Mutations in a minibinder against a histidine kinase

The target is a histidine kinase, or possibly one domain of it: MSTPLKTISKDATLEAAATAMRDSEIKALVVTTDPPSIVTSTDLVAAAAEGRDPTELQVTAVMTESVETVPPDLYLEEVAAMMTGLGINHLPVVDDDDYVGMVSSTDITAELS

The starting binder is: NSFSELLRRGKRRSRRRIREYPELSELLREKIDILDRLEEADNSDDDEAFRSLLVELVQVVVEIREEQARQQ

Backbone model:
Amino acid sequence: MSTPLKTISKDATLEAAATAMRDSEIKALVVTTDPPSIVTSTDLVAAAAEGRDPTELQVTAVMTESVETVPPDLYLEEVAAMMTGLGINHLPVVDDDDYVGMVSSTDITAELS
Amino acid sequence: NSFSELLRRGKRRSRRRIREYPELSELLREKIDILDRLEEADNSDDDEAFRSLLVELVQVVVEIREEQARQQ
């Protein structure tokens, strides 16, 4: 399954991020920092469950900073090894300075089967 | 796992706050229900329900904070 790439500003609130995830039917957003960051629906649930204000907190408060990226031409086995070694399930795909997609562990499993 | 633990901590906190702030009890019980349903959606990989429940969770947290501010 291919997940559409969606980005969000580092200034966006958690409320805006939750709405964006629902409207785009996705569970992770790339935050446009340099290097890029990822915020997930789980990050938002954790903050809200603790009672933090989702209209004031920005995605920078909960995101995973400085995520690794992969070029579009990397072998799937190499991407899988990175995911396992880093303990992550999502890797943004970057061609030069362009975000061109995202690879999930589900995508890798589907392609290697 | 750690997500289930996060949800359980959030529910425990809300139950404690019902005892401290009875005037918030309806909203806090709603939050607990949403956290239960998030756990169910996560366990069944129901992504659509999860995303909708996340927005509901955000809304109820805002309502709790607004109601608590009104009482100060």
């Amino acid at each position: 399954m291919s997940t559409p790439l969606k980005t969000i500003s580092k200034d966006a609130t958690l409320e805006a991020a939750a709405t964006a995830m629902r409207d785009s039917e996705i569970k992770a957003l790339v935050v446009t920092t340099d290097p890029p960051s990822i915020v997930t629906s789980t990050d938002l649930v954790a903050a809200a469950a603790e009672g933090r204000d989702p209209t004031e907190l920005q995605v920078t408060a909960v995101m995973t900073e400085s995520v690794e990226t992969v070029p579009p031409d990397l072998y799937l086995e190499e991407v899988a090894a990175m995911m396992t070694g880093l303990g992550i399930n999502h890797l943004p795909v970057v061609d030069d300075d362009d975000y061109v997609g995202m690879v999930s562990s589900t995508d890798i499993t589907a392609e290697l089967s | 796992n750690s997500f289930s633990e996060l949800l359980r901590r959030g529910k425990r906190r809300s139950r404690r706050r019902i005892r401290e702030y009875p005037e918030l009890s309806e909203l806090l019980r709603e939050k607990i229900d949403i956290l239960d349903r998030l756990e169910e959606a996560d366990n069944s990989d129901d992504d659509e329900a999860f995303r909708s429940l996340l927005v509901e969770l955000v809304q109820v947290v805002v309502e709790i904070r607004e109601e608590q501010a009104r009482q100060q």

All structures and binding outcomes here are model predictions, and none has been measured in an assay.

Round 1 makes V61I in the starting binder, the initial reference, and predicted binding deteriorates sharply. Val61, on the binder's third helix, sits against the target's Ala48, Gly51 and Pro54. With isoleucine, the model finds no reliable placement for the binder. The extra carbon may not fit so close to the target's backbone.

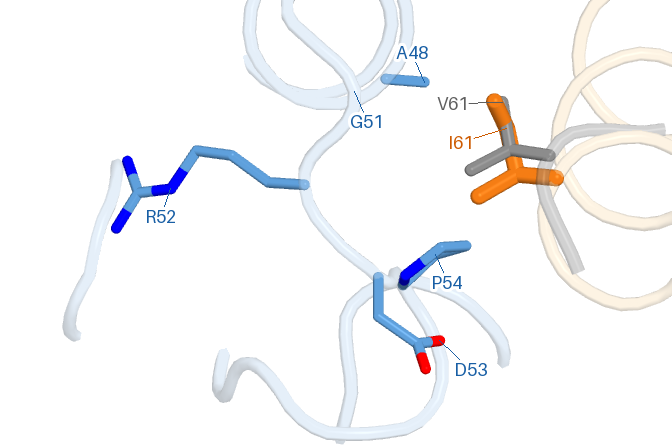
V61I beside target Ala48, Gly51 and Pro54, with the old side chain gray, the new one orange and target residues blue. In every panel, a dashed line is a polar contact in that particular model; a bond that most other predictions lack is treated as absent in the text.

With L7A and L38D in round 2, affinity will probably fall a long way. Leu7, on the binder's first helix, only grazes target Val45, while Leu38, on the second, rests against it. The variant has no dependable bound arrangement. A carboxylate beside a hydrophobic valine is a plausible cause, but the mutations are not tested separately.

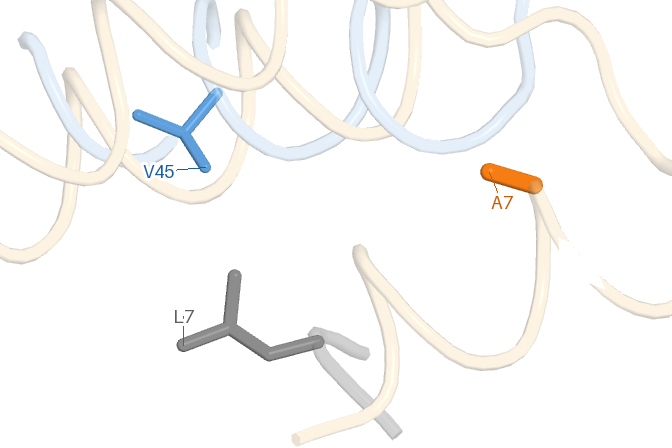
L7A near target Val45, with the variant laid onto the earlier design's pose.

The sequence containing F50Y, in round 3, is predicted to bind more tightly. Phe50, on the third helix, lies against target Ser41 and Val45. Tyrosine stays on Ser41, hydrogen-bonds to it and reaches target Lys27, although both this position and binder Leu54 lose touch with Val45. A ring tipped with a hydroxyl seems to suit this more polar part of the site. F50Y joins the reference.

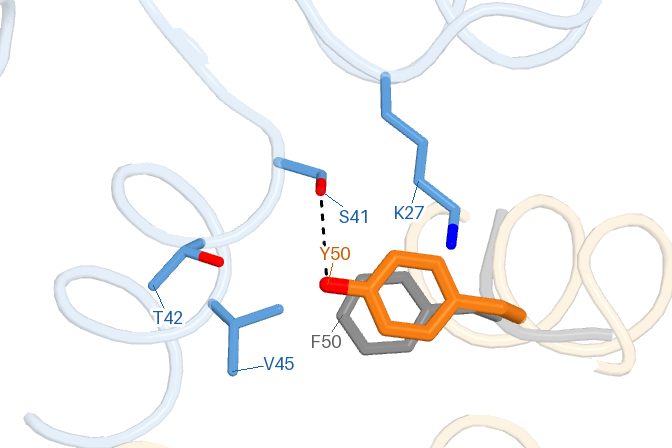
F50Y with target Lys27, Ser41, Thr42 and Val45.

After L57F in round 4, modelled binding is far weaker. Leu57, on the third helix, covers target Val45 and Ala48, and phenylalanine leaves the complex without a credible pose. Both side chains are hydrophobic, so the trouble is probably the size and rigid shape of the ring.

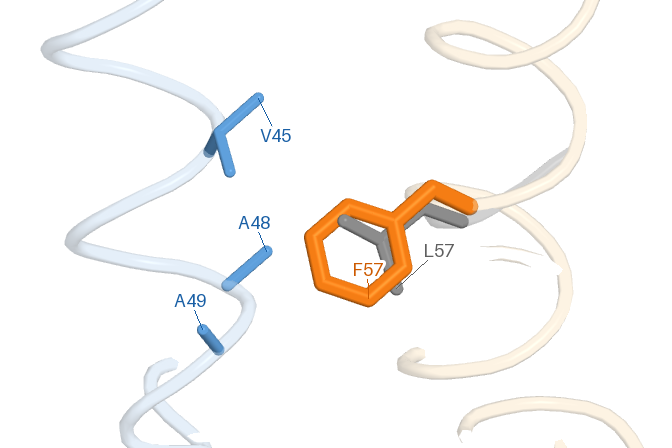
L57F with target Val45, Ala48 and Ala49.

Round 5 brings Q59R, and affinity is expected to drop steeply. Neither glutamine nor arginine holds a steady target contact from this third-helix position. Elsewhere, binder Lys31 stops resting on target Ala49, and binder Leu38 leaves target Val45. The effect looks indirect, and the contacts do not show how it arises.

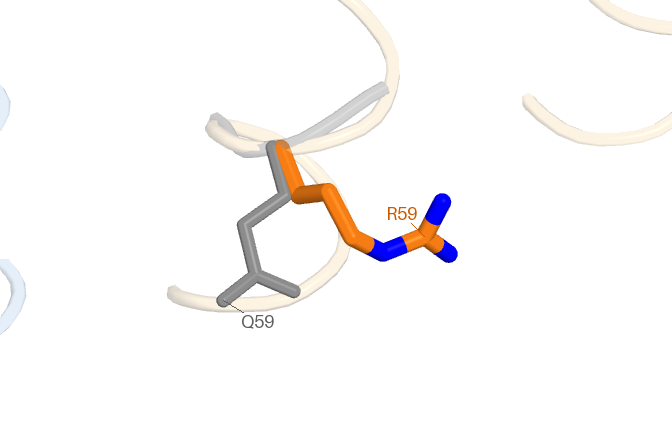
Q59R, with no target residue close enough to be drawn.

In round 6, the binder carrying R65N is predicted to hold the target about as tightly as the reference does. Arg65, late in the third helix, lies along target Asp53, forms a salt bridge with it and hydrogen-bonds to the backbone of target Gly51. Asparagine keeps only the backbone bond, which suggests that the salt bridge adds little. The reference retains Arg65.

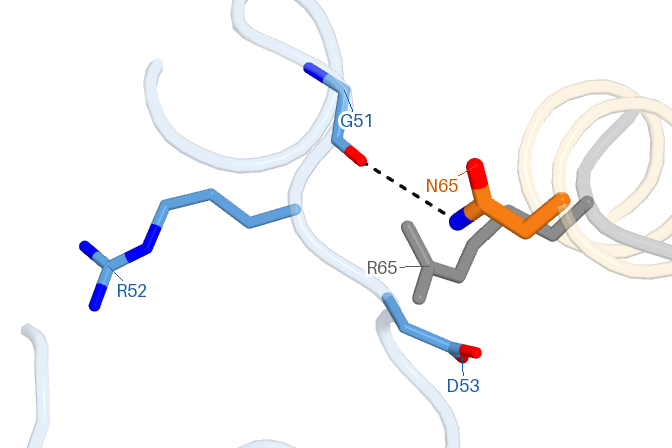
R65N with target Gly51, Arg52 and Asp53.

Computed binding after L54E, in round 7, deteriorates severely. Leu54, in the third helix, nestles among target Ala18, Ser41 and Leu44. With glutamate, no convincing complex emerges, probably because a charge would have to shed water to enter this largely nonpolar patch.

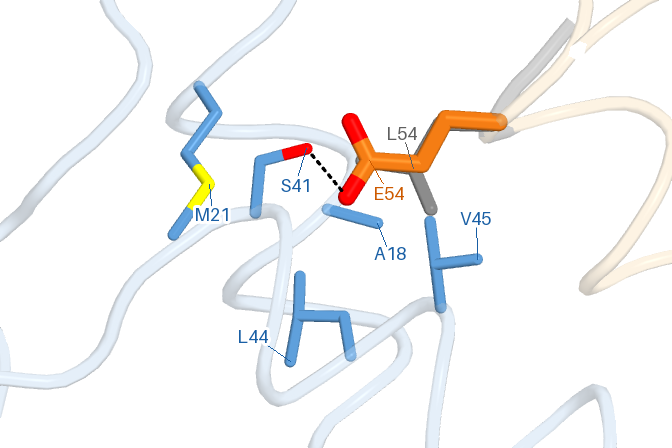
L54E with target Ala18, Met21, Ser41, Leu44 and Val45.

Given R13K and L38Y in round 8, affinity will probably decrease greatly. Arg13, on the first helix, leans on target Glu50 and hydrogen-bonds to its backbone, while binder Leu38 meets target Val45. The model cannot place this variant with confidence. Lysine keeps the charge but may miss the hydrogen bond, and tyrosine may crowd Val45. Either could be responsible.

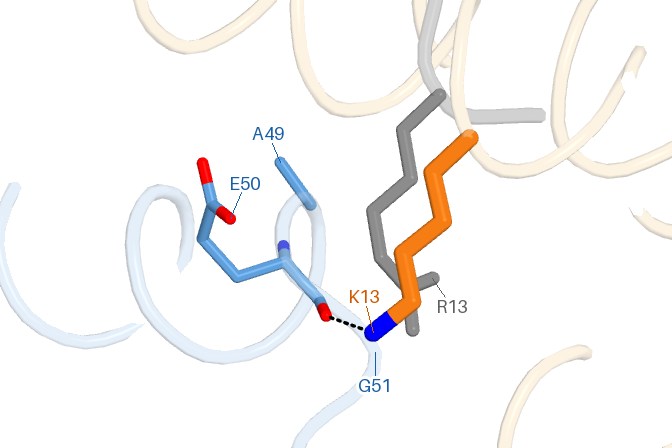
R13K with target Ala49, Glu50 and Gly51.

The round 9 sequence, containing L6R, is predicted to bind far more loosely. Leu6, on the first helix, touches target Val45 and Ala46, and arginine keeps only Ala46. Binder Leu35 and Leu54 pick up target Ala49 and Val45, respectively, but binder Val55 leaves target Ala18, and binder Arg65 loses its bond to target Gly51. A long, charged side chain on this nonpolar surface appears to shift the whole fit.

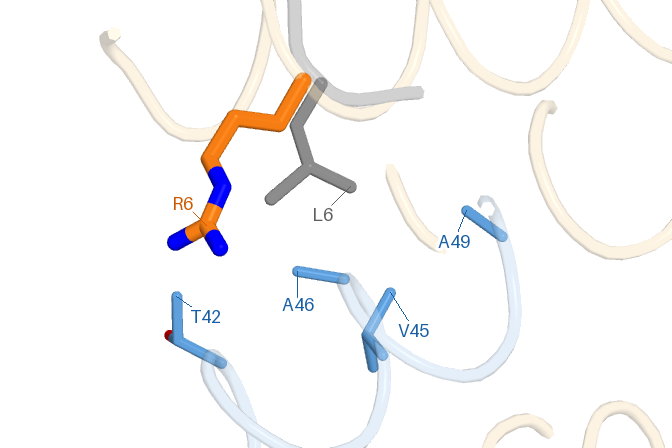
L6R with target Thr42, Val45, Ala46 and Ala49.

Predicted binding declines after V61S in round 10. Where valine fits against target Ala48, Gly51 and Pro54, serine merely brushes Ala48. Binder Lys31 also loses its packing and backbone hydrogen bond with target Ala49, and binder Asp47 no longer rests on target Lys27. Taken with V61I, this suggests a space sized for valine, which serine underfills and isoleucine crowds.

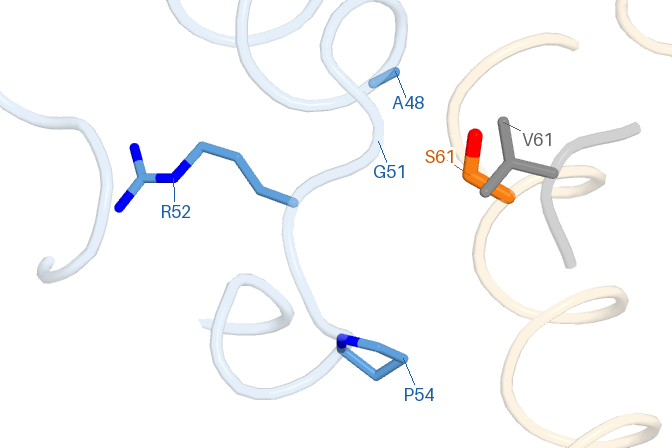
V61S with target Ala48, Gly51, Arg52 and Pro54.

With L54K in round 11, affinity is expected to fall heavily. Leucine's contacts with target Ala18, Ser41 and Leu44 give way to a complex the model cannot settle. Since glutamate fares similarly, the likely problem is burying a charge of either sign.

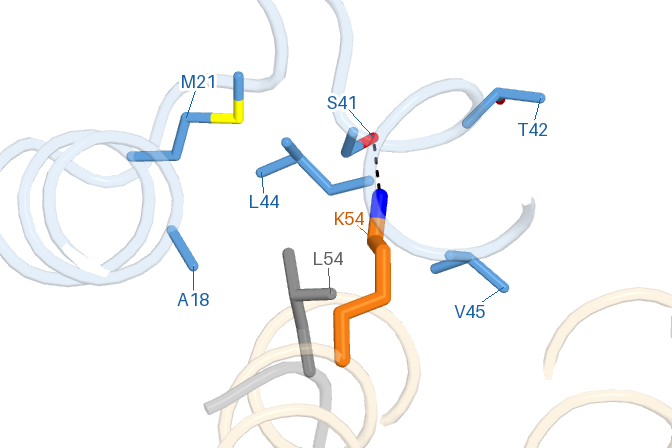
L54K with target Ala18, Met21, Ser41, Leu44 and Val45.

The sequence containing R51H and V62I, in round 12, is predicted to bind more tightly. Both positions are on the third helix. Arg51 lies against target Arg22, Glu25 and Ile26. Histidine keeps those partners, adds Met21 and Lys27, and hydrogen-bonds to the Ile26 backbone. A compact, mostly neutral ring may sit more comfortably than arginine near the target's Arg22 and Lys27. At position 62, valine touches target Pro54, and the larger isoleucine extends to Thr55 as well.

Meanwhile, binder Asp47, Leu54 and Val55 lose their packing against target Lys27, Ser41 and Ala18, respectively. The gain cannot be assigned to either mutation alone, and both enter the reference.

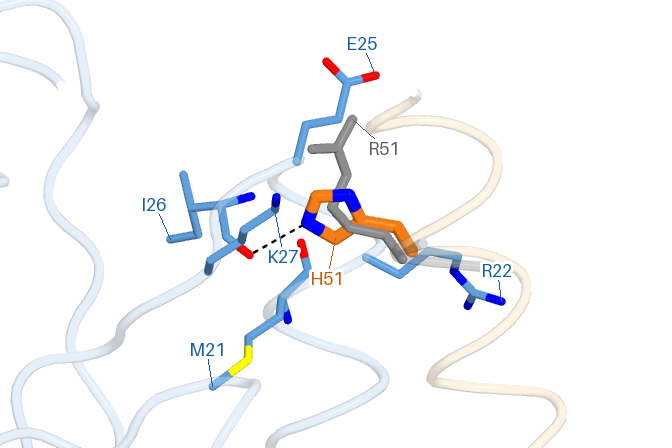
R51H with target Met21, Arg22, Glu25, Ile26 and Lys27.

After E48R and L57F in round 13, modelled binding deteriorates greatly. Binder Glu48, on the third helix, has no lasting target contact, whereas Leu57 still covers target Val45 and Ala48. No reliable pose results. L57F alone did as much in an earlier reference, so this says little about the charge reversal.

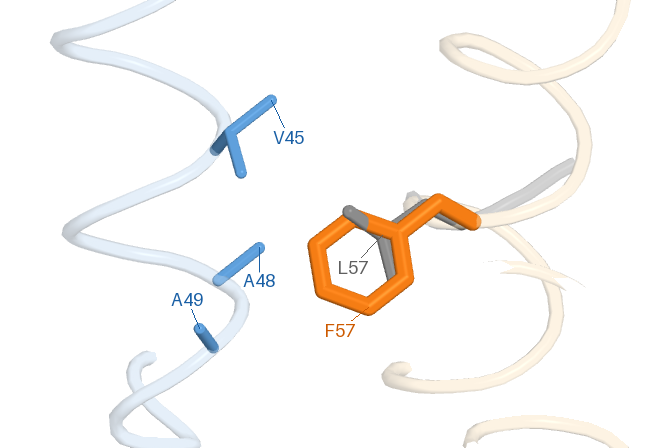
L57F with target Val45, Ala48 and Ala49.

Round 14 pairs L57Y with I62T, and affinity will probably be much lower. Tyrosine replaces the leucine on target Val45 and Ala48, and polar threonine replaces the isoleucine on target Pro54 and Thr55. The binder's placement becomes uncertain. This fits the idea that position 57 has no room for a ring, although threonine may contribute.

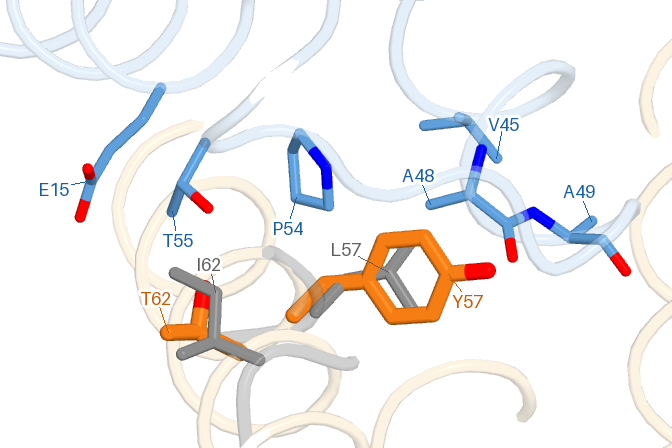
L57Y and I62T with target Glu15, Val45, Ala48, Ala49, Pro54 and Thr55.

The binder containing S52N, in round 15, is predicted to bind with roughly unchanged tightness. Ser52, on the third helix, has no consistent partner on the target, and asparagine only skims target Arg22. The position seems peripheral enough to accept either small polar residue. Ser52 stays.

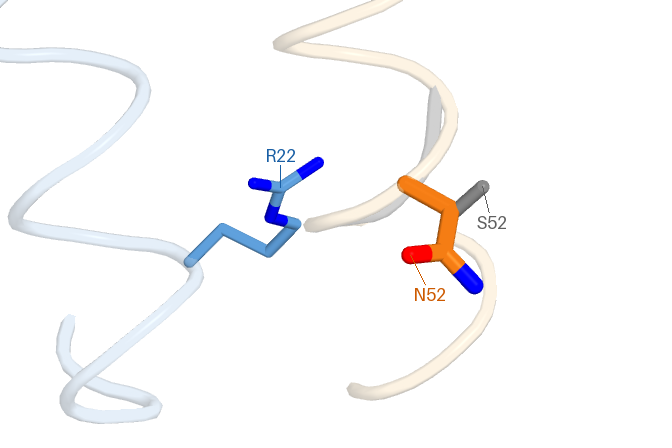
S52N with target Arg22.

Computed binding after L7F and V61A, in round 16, is much poorer. Phe7 rests on target Val45, which Leu7 only grazed, but Ala61 gives up target Ala48 and Gly51 and scarcely reaches Pro54. Binder Leu6, Leu54 and Val55 gain contact with target Glu50, Ser41 and Ala18, respectively, without making up the loss. Underfilling at position 61 would agree with V61S, but an effect of Phe7 cannot be excluded.

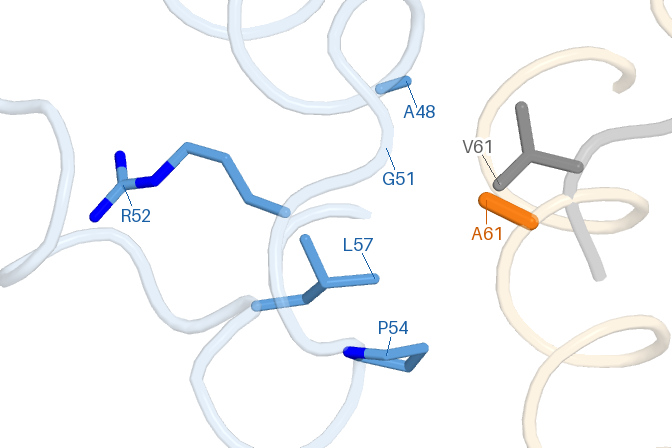
V61A with target Ala48, Gly51, Arg52 and Pro54.

The best design is the reference from round 12, carrying F50Y, R51H and V62I. It has a confidently modelled interface and is predicted to bind far better than the starting binder.

Its sequence is: NSFSELLRRGKRRSRRRIREYPELSELLREKIDILDRLEEADNSDDDEAYHSLLVELVQVVIEIREEQARQQ

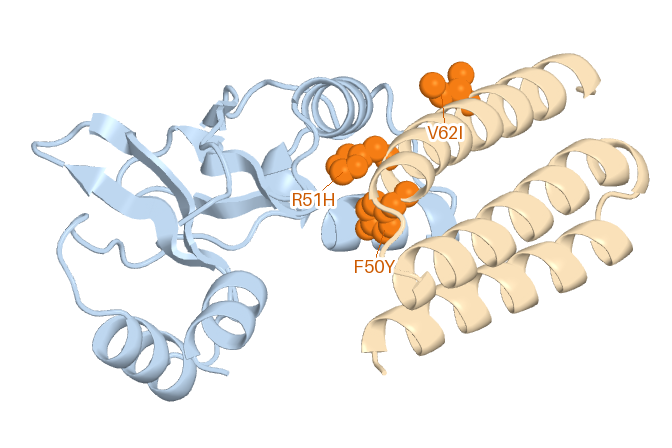
The whole final complex, with the target pale blue, the binder pale orange and side chains that differ from the start as orange spheres.

For this target, the predictions favor a closely fitted aliphatic core on the binder's third helix: Leu54 against target Ala18, Met21 and Leu44, Leu57 over target Val45 and Ala48, and Val61 against target Ala48, Gly51 and Pro54. From the other helices, Leu6 and Leu38 add nonpolar cover for target Val45, though Leu38 was only changed in paired mutations.

Around that core, they favor polar rings that both pack and hydrogen-bond, with binder Tyr50 at target Ser41 and binder His51 at the backbone of target Ile26. The support for His51 is shared with Ile62, which lies on target Pro54 and Thr55. Binder Arg13, Lys31 and Arg65 bond to the target's backbone between Ala48 and Gly51, and asparagine serves about as well at position 65.

The predictions argue against a charge at binder position 54, arginine at 6, an aromatic ring at 57, and side chains larger or smaller than valine at 61. They also disfavor arginine at 59, where glutamine hydrogen-bonds to target Glu15 in the final model, so a position that shows no contact in one design is not necessarily free to change.